# Fitting a nanobody to IraM

The target is the anti-adapter protein IraM from the Tenebrionibacter/Tenebrionicola group, or possibly one domain of it. The binding site spans several strands and their neighbouring loops.

Target sequence: MIWLVHSTLVCPYTGTAFSSIQSLKNLRLVIWYNPNPLLRSGDIMHSCKNGFVINREYHPFSVYKINPYSKEWWQVLQSKLACPCNSDPNKESCTFSGKCYCSVCPYGLRKSPVH

Starting nanobody: QVQLVESGGGLVQAGDSLRLSCAASGLTSSIIAMGWFRQAPGREREFVASIFVTGNTAYGTDSVKGRFAISRDNAKNTMYLQMNSLKPEDTAVYYCAAHVEIDGTAIYRYWGQGTQVTVSS

Structure prediction before any mutation:
């Protein structure tokens, strides 16, 4: 099944992500998943048994939960998920002041784990 | 393979309208979606809008919502972006993209060369 990624939010408190996705027939869902890789707005992907195929790359990742899209619920997520790159994915450095539980930053900013 | 040629860009004043066109050629029967992305200097490419082969559409940020309209003429394999109420922050190179499904499992994304849109105040 073919999906467009509409929007994505990283949760720094769990190191997970939420993406709103849209099918060819305008079905809209929210997926909660491990962001390795992070789905980006405008990506087109094929869902399969063990993951997604994006740009000829197979990405076997766990989807923790799938829910219907709700504009109201999405707005609550936007207000509560405080990763700074959610509103500005072009940031050059991470400005999040709390503890981030992402072991590898999904936006690719320099944030090394302890050696 | 799919080739994409954008046109319709230019220099306009704030409040003006432009219509971008993207003509597709090659293996166009396997196109499942076409869309527009834009890139301003020093910024990452931003999703603007997509149209599926089914006619369903999706739009990127709130900044384009209600001002831009994507459409497609399947007979001409041409996609359009109608841009109304243009603002200086819409200044960017606009890229056409096409997504092609091969053998039910692989999706390729093809890009045009881009067309410059400049909105002066």
């Amino acid at each position: 099944m073919i999906w467009l990624v509409h929007s994505t939010l990283v949760c720094p408190y769990t190191g997970t992500a939420f993406s709103s996705i849209q099918s060819l027939k305008n079905l809209r869902l929210v997926i909660w998943y491990n962001p390795n890789p992070l789905l980006r707005s405008g990506d087109i992907m094929h869902s399969c048994k063990n993951g997604f195929v994006i740009n000829r790359e197979y990405h076997p990742f766990s989807v923790y939960k799938i829910n219907p899209y709700s504009k109201e619920w999405w707005q609550v997520l936007q207000s509560k998920l405080a990763c700074p790159c959610n509103s500005d994915p072009n940031k050059e450095s991470c400005t999040f002041s709390g503890k981030c539980y992402c072991s590898v930053c999904p936006y690719g900013l320099r944030k090394s784990p302890v050696h | 393979q799919v080739q994409l040629v954008e046109s319709g860009g230019g220099l306009v004043q704030a409040g003006d309208s432009l219509r971008l066109s993207c003509a597709a050629s090659g293996l166009t029967s396997s196109i499942i979606a076409m869309g527009w992305f834009r890139q301003a200097p020093g910024r990452e490419r931003e999703f603007v809008a997509s149209i599926f082969v089914t006619g369903n559409t999706a739009y990127g940020t709130d900044s384009v919502k209600g001002r831009f309209a994507i459409s497609r003429d399947n007979a001409k394999n041409t996609m359009y972006l109608q841009m109304n109420s243009l603002k200086p922050e819409d200044t960017a190179v606009y890229y056409c993209a096409a997504h092609v499904e091969i053998d039910g499992t692989a999706i390729y994304r093809y890009w045009g060369q881009g067309t410059q849109v400049t909105v002066s105040s």

Numbering runs sequentially along each chain, without an antibody scheme, and residues belong to the binder unless marked as the target's. The structures are computed rather than measured, so every effect on binding is a prediction.

At the start, the nanobody's CDR1 loop touches target Ile2, and CDR2 covers target Leu4, His6 and Gln22 to Leu24. CDR3 lies along target Asp43 to His46 and reaches target Asn55 and Arg56. Each candidate is built on, and compared with, the best so far: the working design.

## The three loops against the strands

Q: Is the effect of serine 50 to tyrosine with alanine 58 to leucine enhancing, neutral or detrimental?

A: Strongly detrimental to predicted affinity. In CDR2, Ser50 grazes target Leu4 and Ala58 rests against it. The candidate has no reliable pose, which suggests crowding, though neither edit is tested alone.

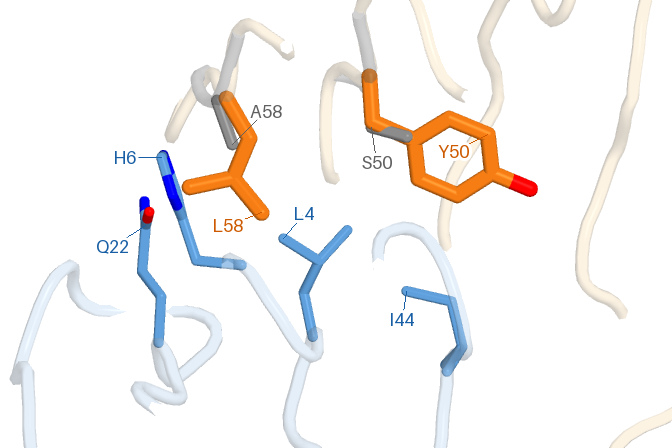
Serine 50 to tyrosine and alanine 58 to leucine are overlaid on the earlier pose near target Leu4, His6, Gln22 and Ile44, with old side chains gray, new ones orange and target residues blue. Dashes in these pictures mark polar contacts in a single prediction; the text counts only contacts that most of the models share.

Q: After glutamate 101 to leucine and alanine 106 to leucine, how well does the nanobody bind?

A: Better, by prediction, and both CDR3 edits are kept. Ala106 only brushes target Val53 and Arg56, whereas Leu106 lies against that arginine, perhaps using its hydrocarbon stem. Position 101 sheds its charge and still skims target Ile2, and the Thr105 backbone gains a hydrogen bond to target His46. Either edit could be responsible.

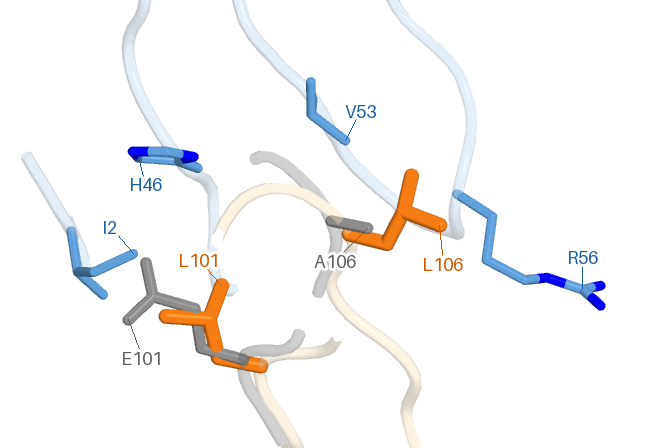
Glutamate 101 to leucine and alanine 106 to leucine appear with target Ile2, His46, Val53 and Arg56.

Q: Is the isoleucine 32 to valine candidate going to bind worse?

A: No, it is predicted to bind better, and becomes the working design. This CDR1 side chain loses a carbon and most of its contact with target Ile2, while Leu101 settles against target His46. The trimming may let neighbouring CDR3 seat better.

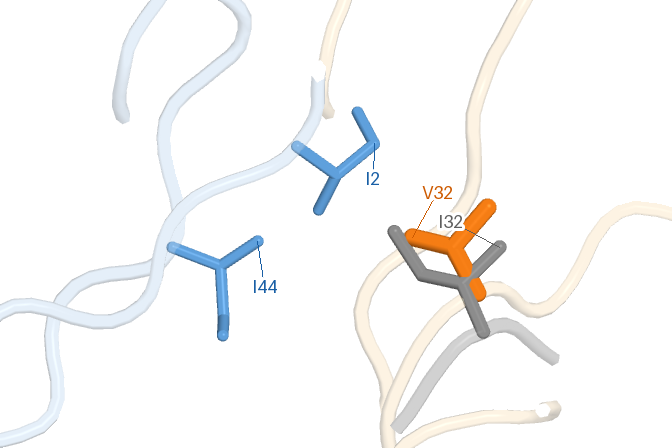
Isoleucine 32 to valine appears beside target Ile2 and Ile44.

Q: Could you say whether alanine 58 to valine, leucine 101 to glutamine and isoleucine 107 to methionine together favour binding?

A: No, the prediction is very unfavourable. Val58 reaches beyond target Leu4 to target His6 and Gln22, and Gln101 hydrogen-bonds to target His46. However, positions 101 and 107 stop packing against that histidine, and Thr57 and Thr105 lose their backbone bonds to the target. These losses plausibly outweigh the gains.

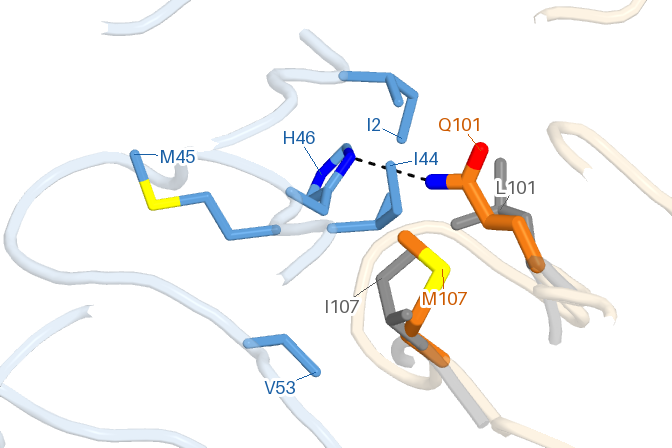
Leucine 101 to glutamine and isoleucine 107 to methionine appear with target Ile2, Ile44 and His46.

## Around target Leu4 and Ile44

Q: How would you classify phenylalanine 52 to tryptophan: enhancing, neutral or detrimental?

A: Highly detrimental in the model. Phe52 in CDR2 nestles against target Leu4, Gln22, Ser23 and Leu24. Tryptophan yields no trustworthy pose, so its double ring is probably too large for this spot.

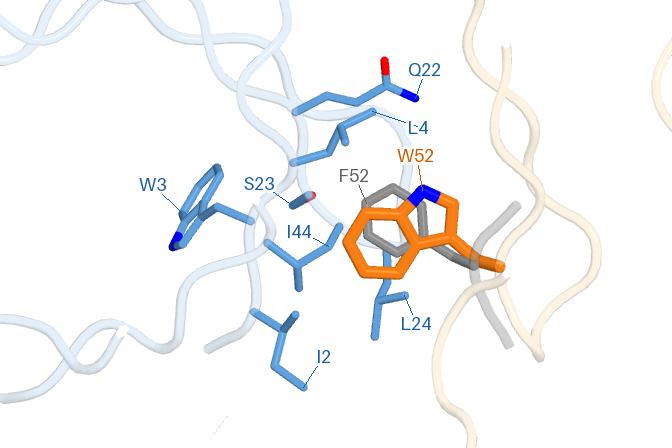
Phenylalanine 52 to tryptophan appears among target Leu4, Gln22, Ser23 and Leu24.

Q: After valine 32 to tryptophan and tyrosine 108 to aspartate, how does binding fare?

A: It is expected to be much weaker. Val32 grazes target Ile2 and Tyr108 leans on target Arg56, but the candidate cannot be placed with confidence. Although aspartate could pair with arginine, added bulk at 32 or lost packing at 108 may matter more.

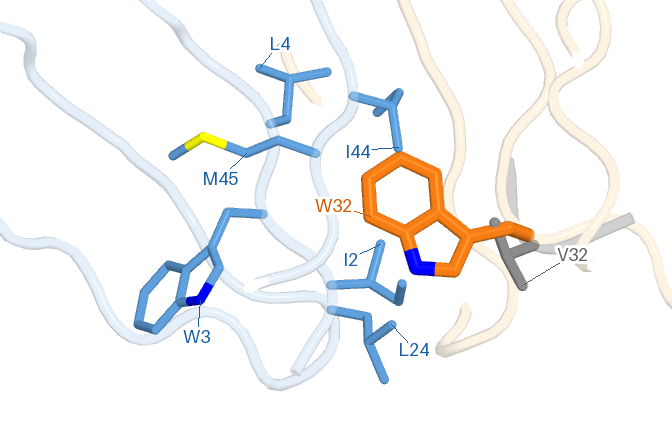
Valine 32 to tryptophan is overlaid on the earlier pose near target Ile2, Leu4 and Ile44.

Q: Will alanine 33 to leucine make binding worse?

A: Yes, far worse by prediction. The methyl group of Ala33 in CDR1 sits against target Ile44, and leucine leaves no convincing pose. There seems to be little spare room here.

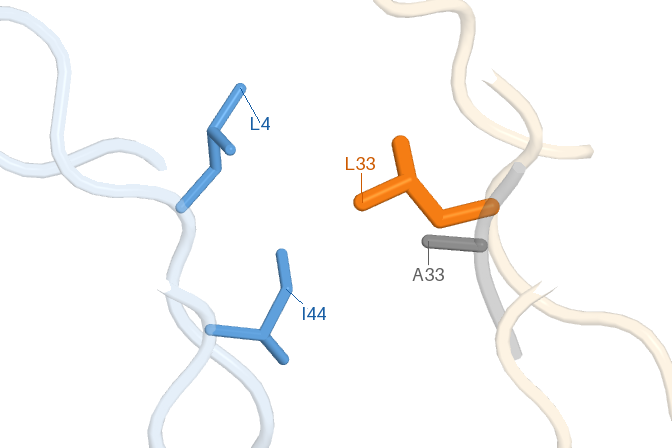
Alanine 33 to leucine appears beside target Leu4 and Ile44.

Q: Is histidine 99 to glutamate a favourable edit?

A: No, it is computed to be very unfavourable. His99 in CDR3 rests on target Ile44, whereas Glu99 forms a salt bridge with target Lys80 in a different pose. A negative charge probably suits the nonpolar isoleucine poorly.

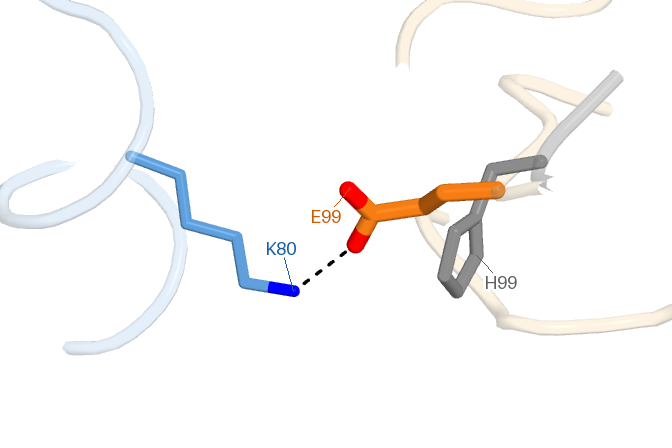
Histidine 99 to glutamate appears near target Lys80, with the old binder overlaid on the new pose.

Q: Is alanine 58 to leucine with threonine 105 to serine enhancing, neutral or detrimental?

A: Severely detrimental to modelled binding, with no dependable pose. Thr105 binds target His46 through its backbone, which serine shares. Suspicion therefore falls on replacing the small Ala58 against target Leu4, though that edit is not isolated.

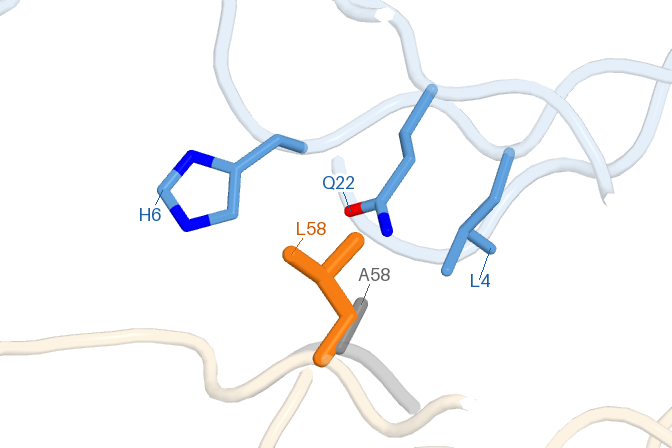
Alanine 58 to leucine appears with target Leu4, His6 and Gln22.

## The CDR3 tip and the CDR2 face

Q: After threonine 105 to glycine and leucine 106 to phenylalanine, how well does the candidate bind?

A: About as well as before, by prediction, so neither edit is kept. Gly105 retains the backbone bond to target His46. Leu106 only skims target Val53 in the current working design, while Phe106 presses against target Val53 and Arg56. Glycine's flexibility might offset that extra contact.

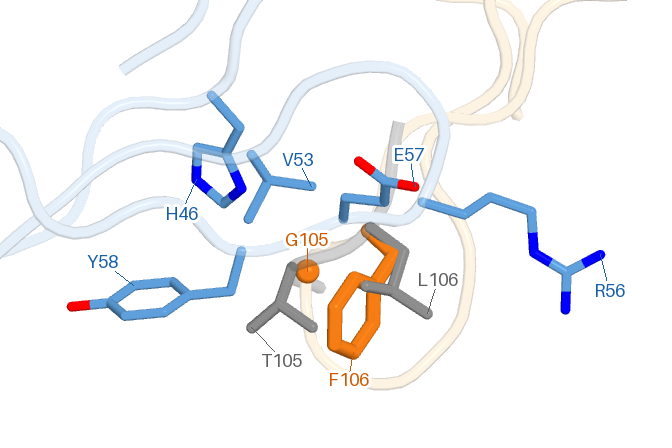
Threonine 105 to glycine and leucine 106 to phenylalanine appear with target His46, Val53 and Arg56.

Q: Do threonine 54 to leucine, glycine 104 to leucine and isoleucine 107 to leucine weaken binding?

A: Yes, greatly in the model, and no reliable pose emerges. Thr54 hydrogen-bonds to the backbone of target Leu24, the Gly104 backbone bonds to target His46, and Ile107 covers target Ile44 and His46. Leucine lacks the hydroxyl of the first, the flexibility of the second and the shape of the third, any of which could matter.

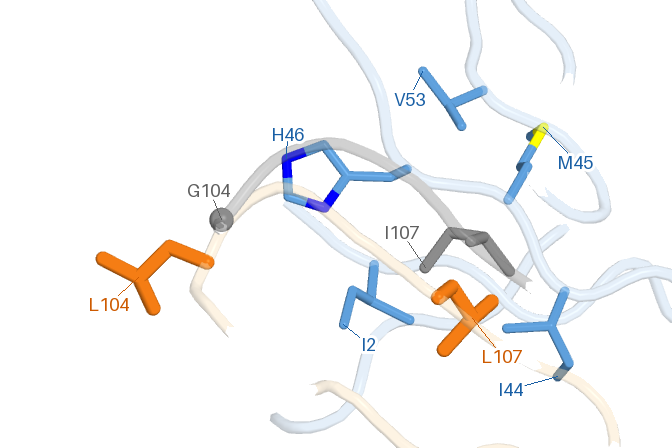
Glycine 104 to leucine and isoleucine 107 to leucine appear with target Ile44, Met45 and His46.

Q: Would you call phenylalanine 52 to arginine with threonine 105 to leucine favourable?

A: No, predicted binding falls sharply. Arg52 still meets target Leu4 and Leu24 and hydrogen-bonds to target Gln22, but covers less of the patch than the ring does. Leu105 keeps the backbone bond to target His46, while Leu101 loses its packing there and Thr57 its bond to target Gln22. Losing the ring is a plausible but unproven cause.

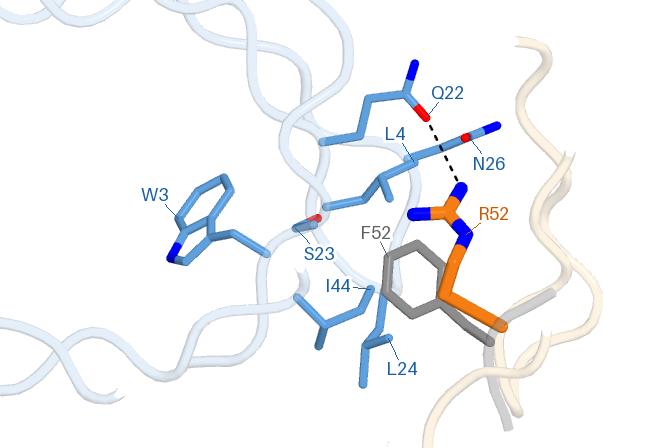
Phenylalanine 52 to arginine appears among target Leu4, Gln22, Ser23 and Leu24.

Q: How would you classify phenylalanine 52 to tryptophan with isoleucine 102 to leucine?

A: As strongly detrimental to computed affinity, with no credible pose. Ile102 has no lasting target contact, and tryptophan alone already disrupts the fit of position 52 around target Leu4 and Leu24, so it likely explains this result too.

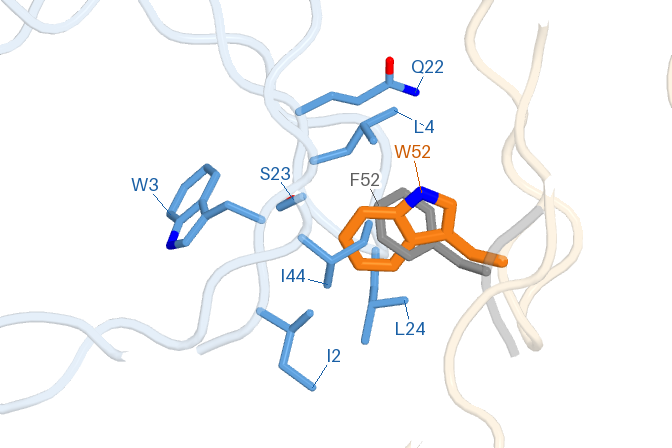
Phenylalanine 52 to tryptophan appears with target Leu4, Gln22, Ser23 and Leu24.

Q: After threonine 54 to glutamate, threonine 57 to glycine and alanine 58 to serine, how well does the nanobody bind?

A: Better, the model predicts, and all three CDR2 edits join the working design. These positions give up their respective holds on target Leu24, Gln22 and Leu4, keeping only glancing contacts. Ser50 now rests on target Leu4 and Tyr59 on target His6, but framework Phe47 leaves target Leu4 and Glu44 loses its salt bridge to target Arg40. The contacts do not readily explain the gain.

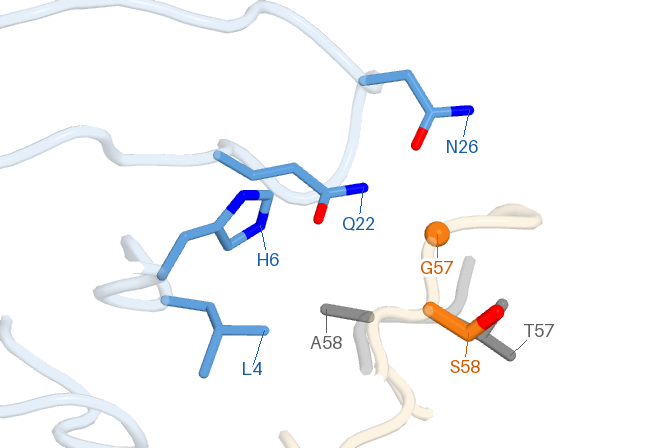
Threonine 57 to glycine and alanine 58 to serine appear with target Leu4, His6, Gln22 and Asn26.

## Across the site, from target Arg56 to target His6

Q: Will isoleucine 102 to leucine with tyrosine 108 to glutamine bind worse?

A: No, about equally by prediction, and the working design stays. Position 102 still has no steady partner. Gln108 lies against target Arg56 as tyrosine does and adds a hydrogen bond, suggesting that the ring is dispensable.

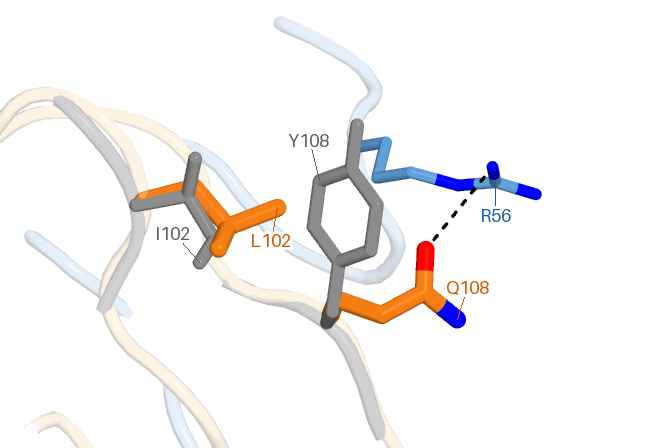
Isoleucine 102 to leucine and tyrosine 108 to glutamine appear with target Arg56.

Q: Could you say whether valine 32 to glycine with isoleucine 107 to leucine is favourable?

A: No, it is predicted to be highly unfavourable. Position 32 loses its light touch on target Ile2 and Ile44. Position 107 loses both its packing against target Ile44 and His46 and its backbone bond to target Arg56. The pose shifts and Phe37 leaves target Gly42, apparently costing more than new contacts elsewhere repay.

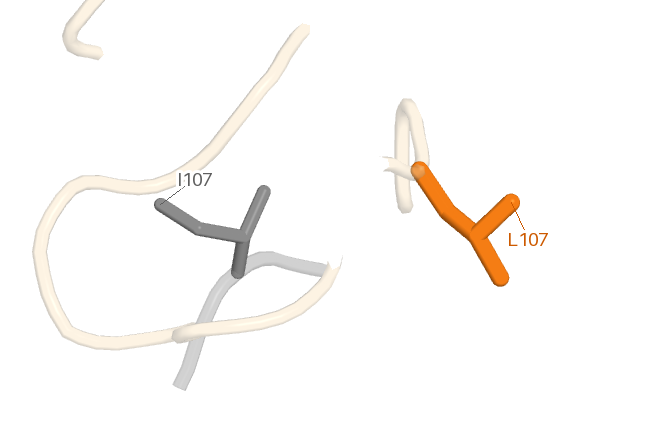
Isoleucine 107 to leucine appears with the old binder overlaid on the new pose and no target residue near enough to draw.

Q: Is tyrosine 59 to serine enhancing, neutral or detrimental?

A: Detrimental to predicted affinity. Tyr59 in CDR2 spreads over target Leu4 and His6, whereas serine offers only a hydrogen bond to that histidine. Phe52 also loses contact with target Gln22. Regained contacts, such as Phe47 against target Leu4, seem not to replace the ring's broad surface.

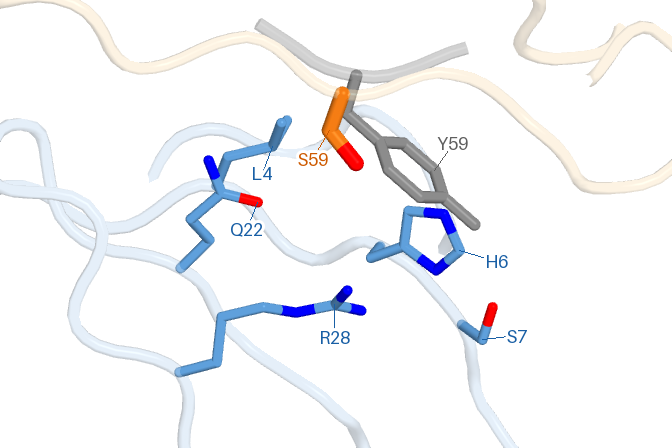
Tyrosine 59 to serine appears with target Leu4, His6 and Gln22.

Q: After serine 50 to threonine and tyrosine 108 to isoleucine, how does binding fare?

A: It is expected to stay about the same, and neither edit is kept. Thr50 meets target Leu4 and Ile108 meets target Arg56, much like the residues they replace. Phe47 gains contact with target Leu4 and Gly104 a backbone bond to target His46, without evident benefit.

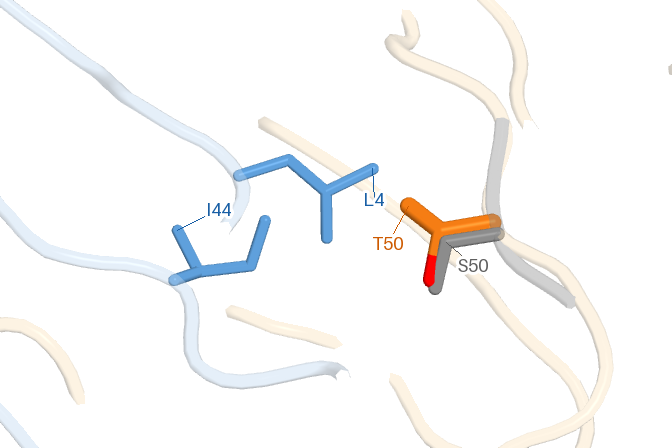
Serine 50 to threonine appears beside target Leu4 and Ile44.

## The whole interface

The best design overall combines isoleucine 32 to valine, threonine 54 to glutamate, threonine 57 to glycine, alanine 58 to serine, glutamate 101 to leucine and alanine 106 to leucine. It is predicted to bind far better than the start, with moderate confidence in the modelled interface.

Final sequence: QVQLVESGGGLVQAGDSLRLSCAASGLTSSIVAMGWFRQAPGREREFVASIFVEGNGSYGTDSVKGRFAISRDNAKNTMYLQMNSLKPEDTAVYYCAAHVLIDGTLIYRYWGQGTQVTVSS

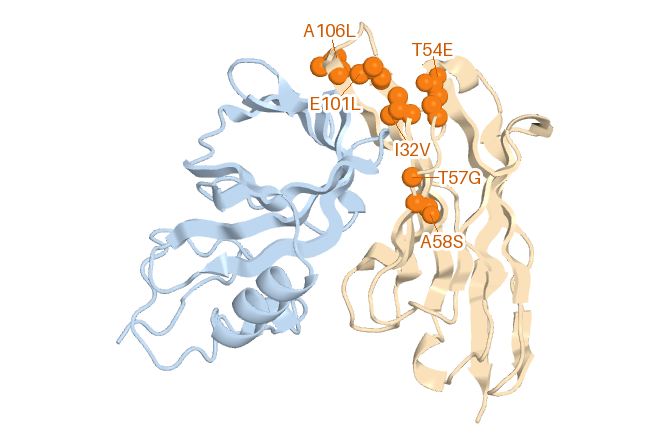
The whole complex shows the target in pale blue and the binder in pale orange, with side chains that differ from the start as orange spheres.

The predictions favour close, mostly nonpolar packing around target Leu4, Ile44 and His46. Single edits support phenylalanine at 52, tyrosine at 59, histidine at 99, a tiny alanine at 33 and valine at 32. Combined edits point less firmly to small residues at 50 and 58, leucine at 101, a sizeable hydrophobic residue at 106 and isoleucine at 107.

Backbone bonds from 105 and 107, the Arg109 salt bridge to target Asp43, and framework Phe37 and Phe47 against target Gly42 also support the modelled interface. Position 108 appears to accept varied uncharged side chains that reach target Arg56.

The predictions argue against tryptophan at 52, leucine at 33, glutamate at 99 and serine at 59, and more tentatively against bulk at 32, 50 or 58. They favour preserving snug packing over trading it for a new hydrogen bond or salt bridge.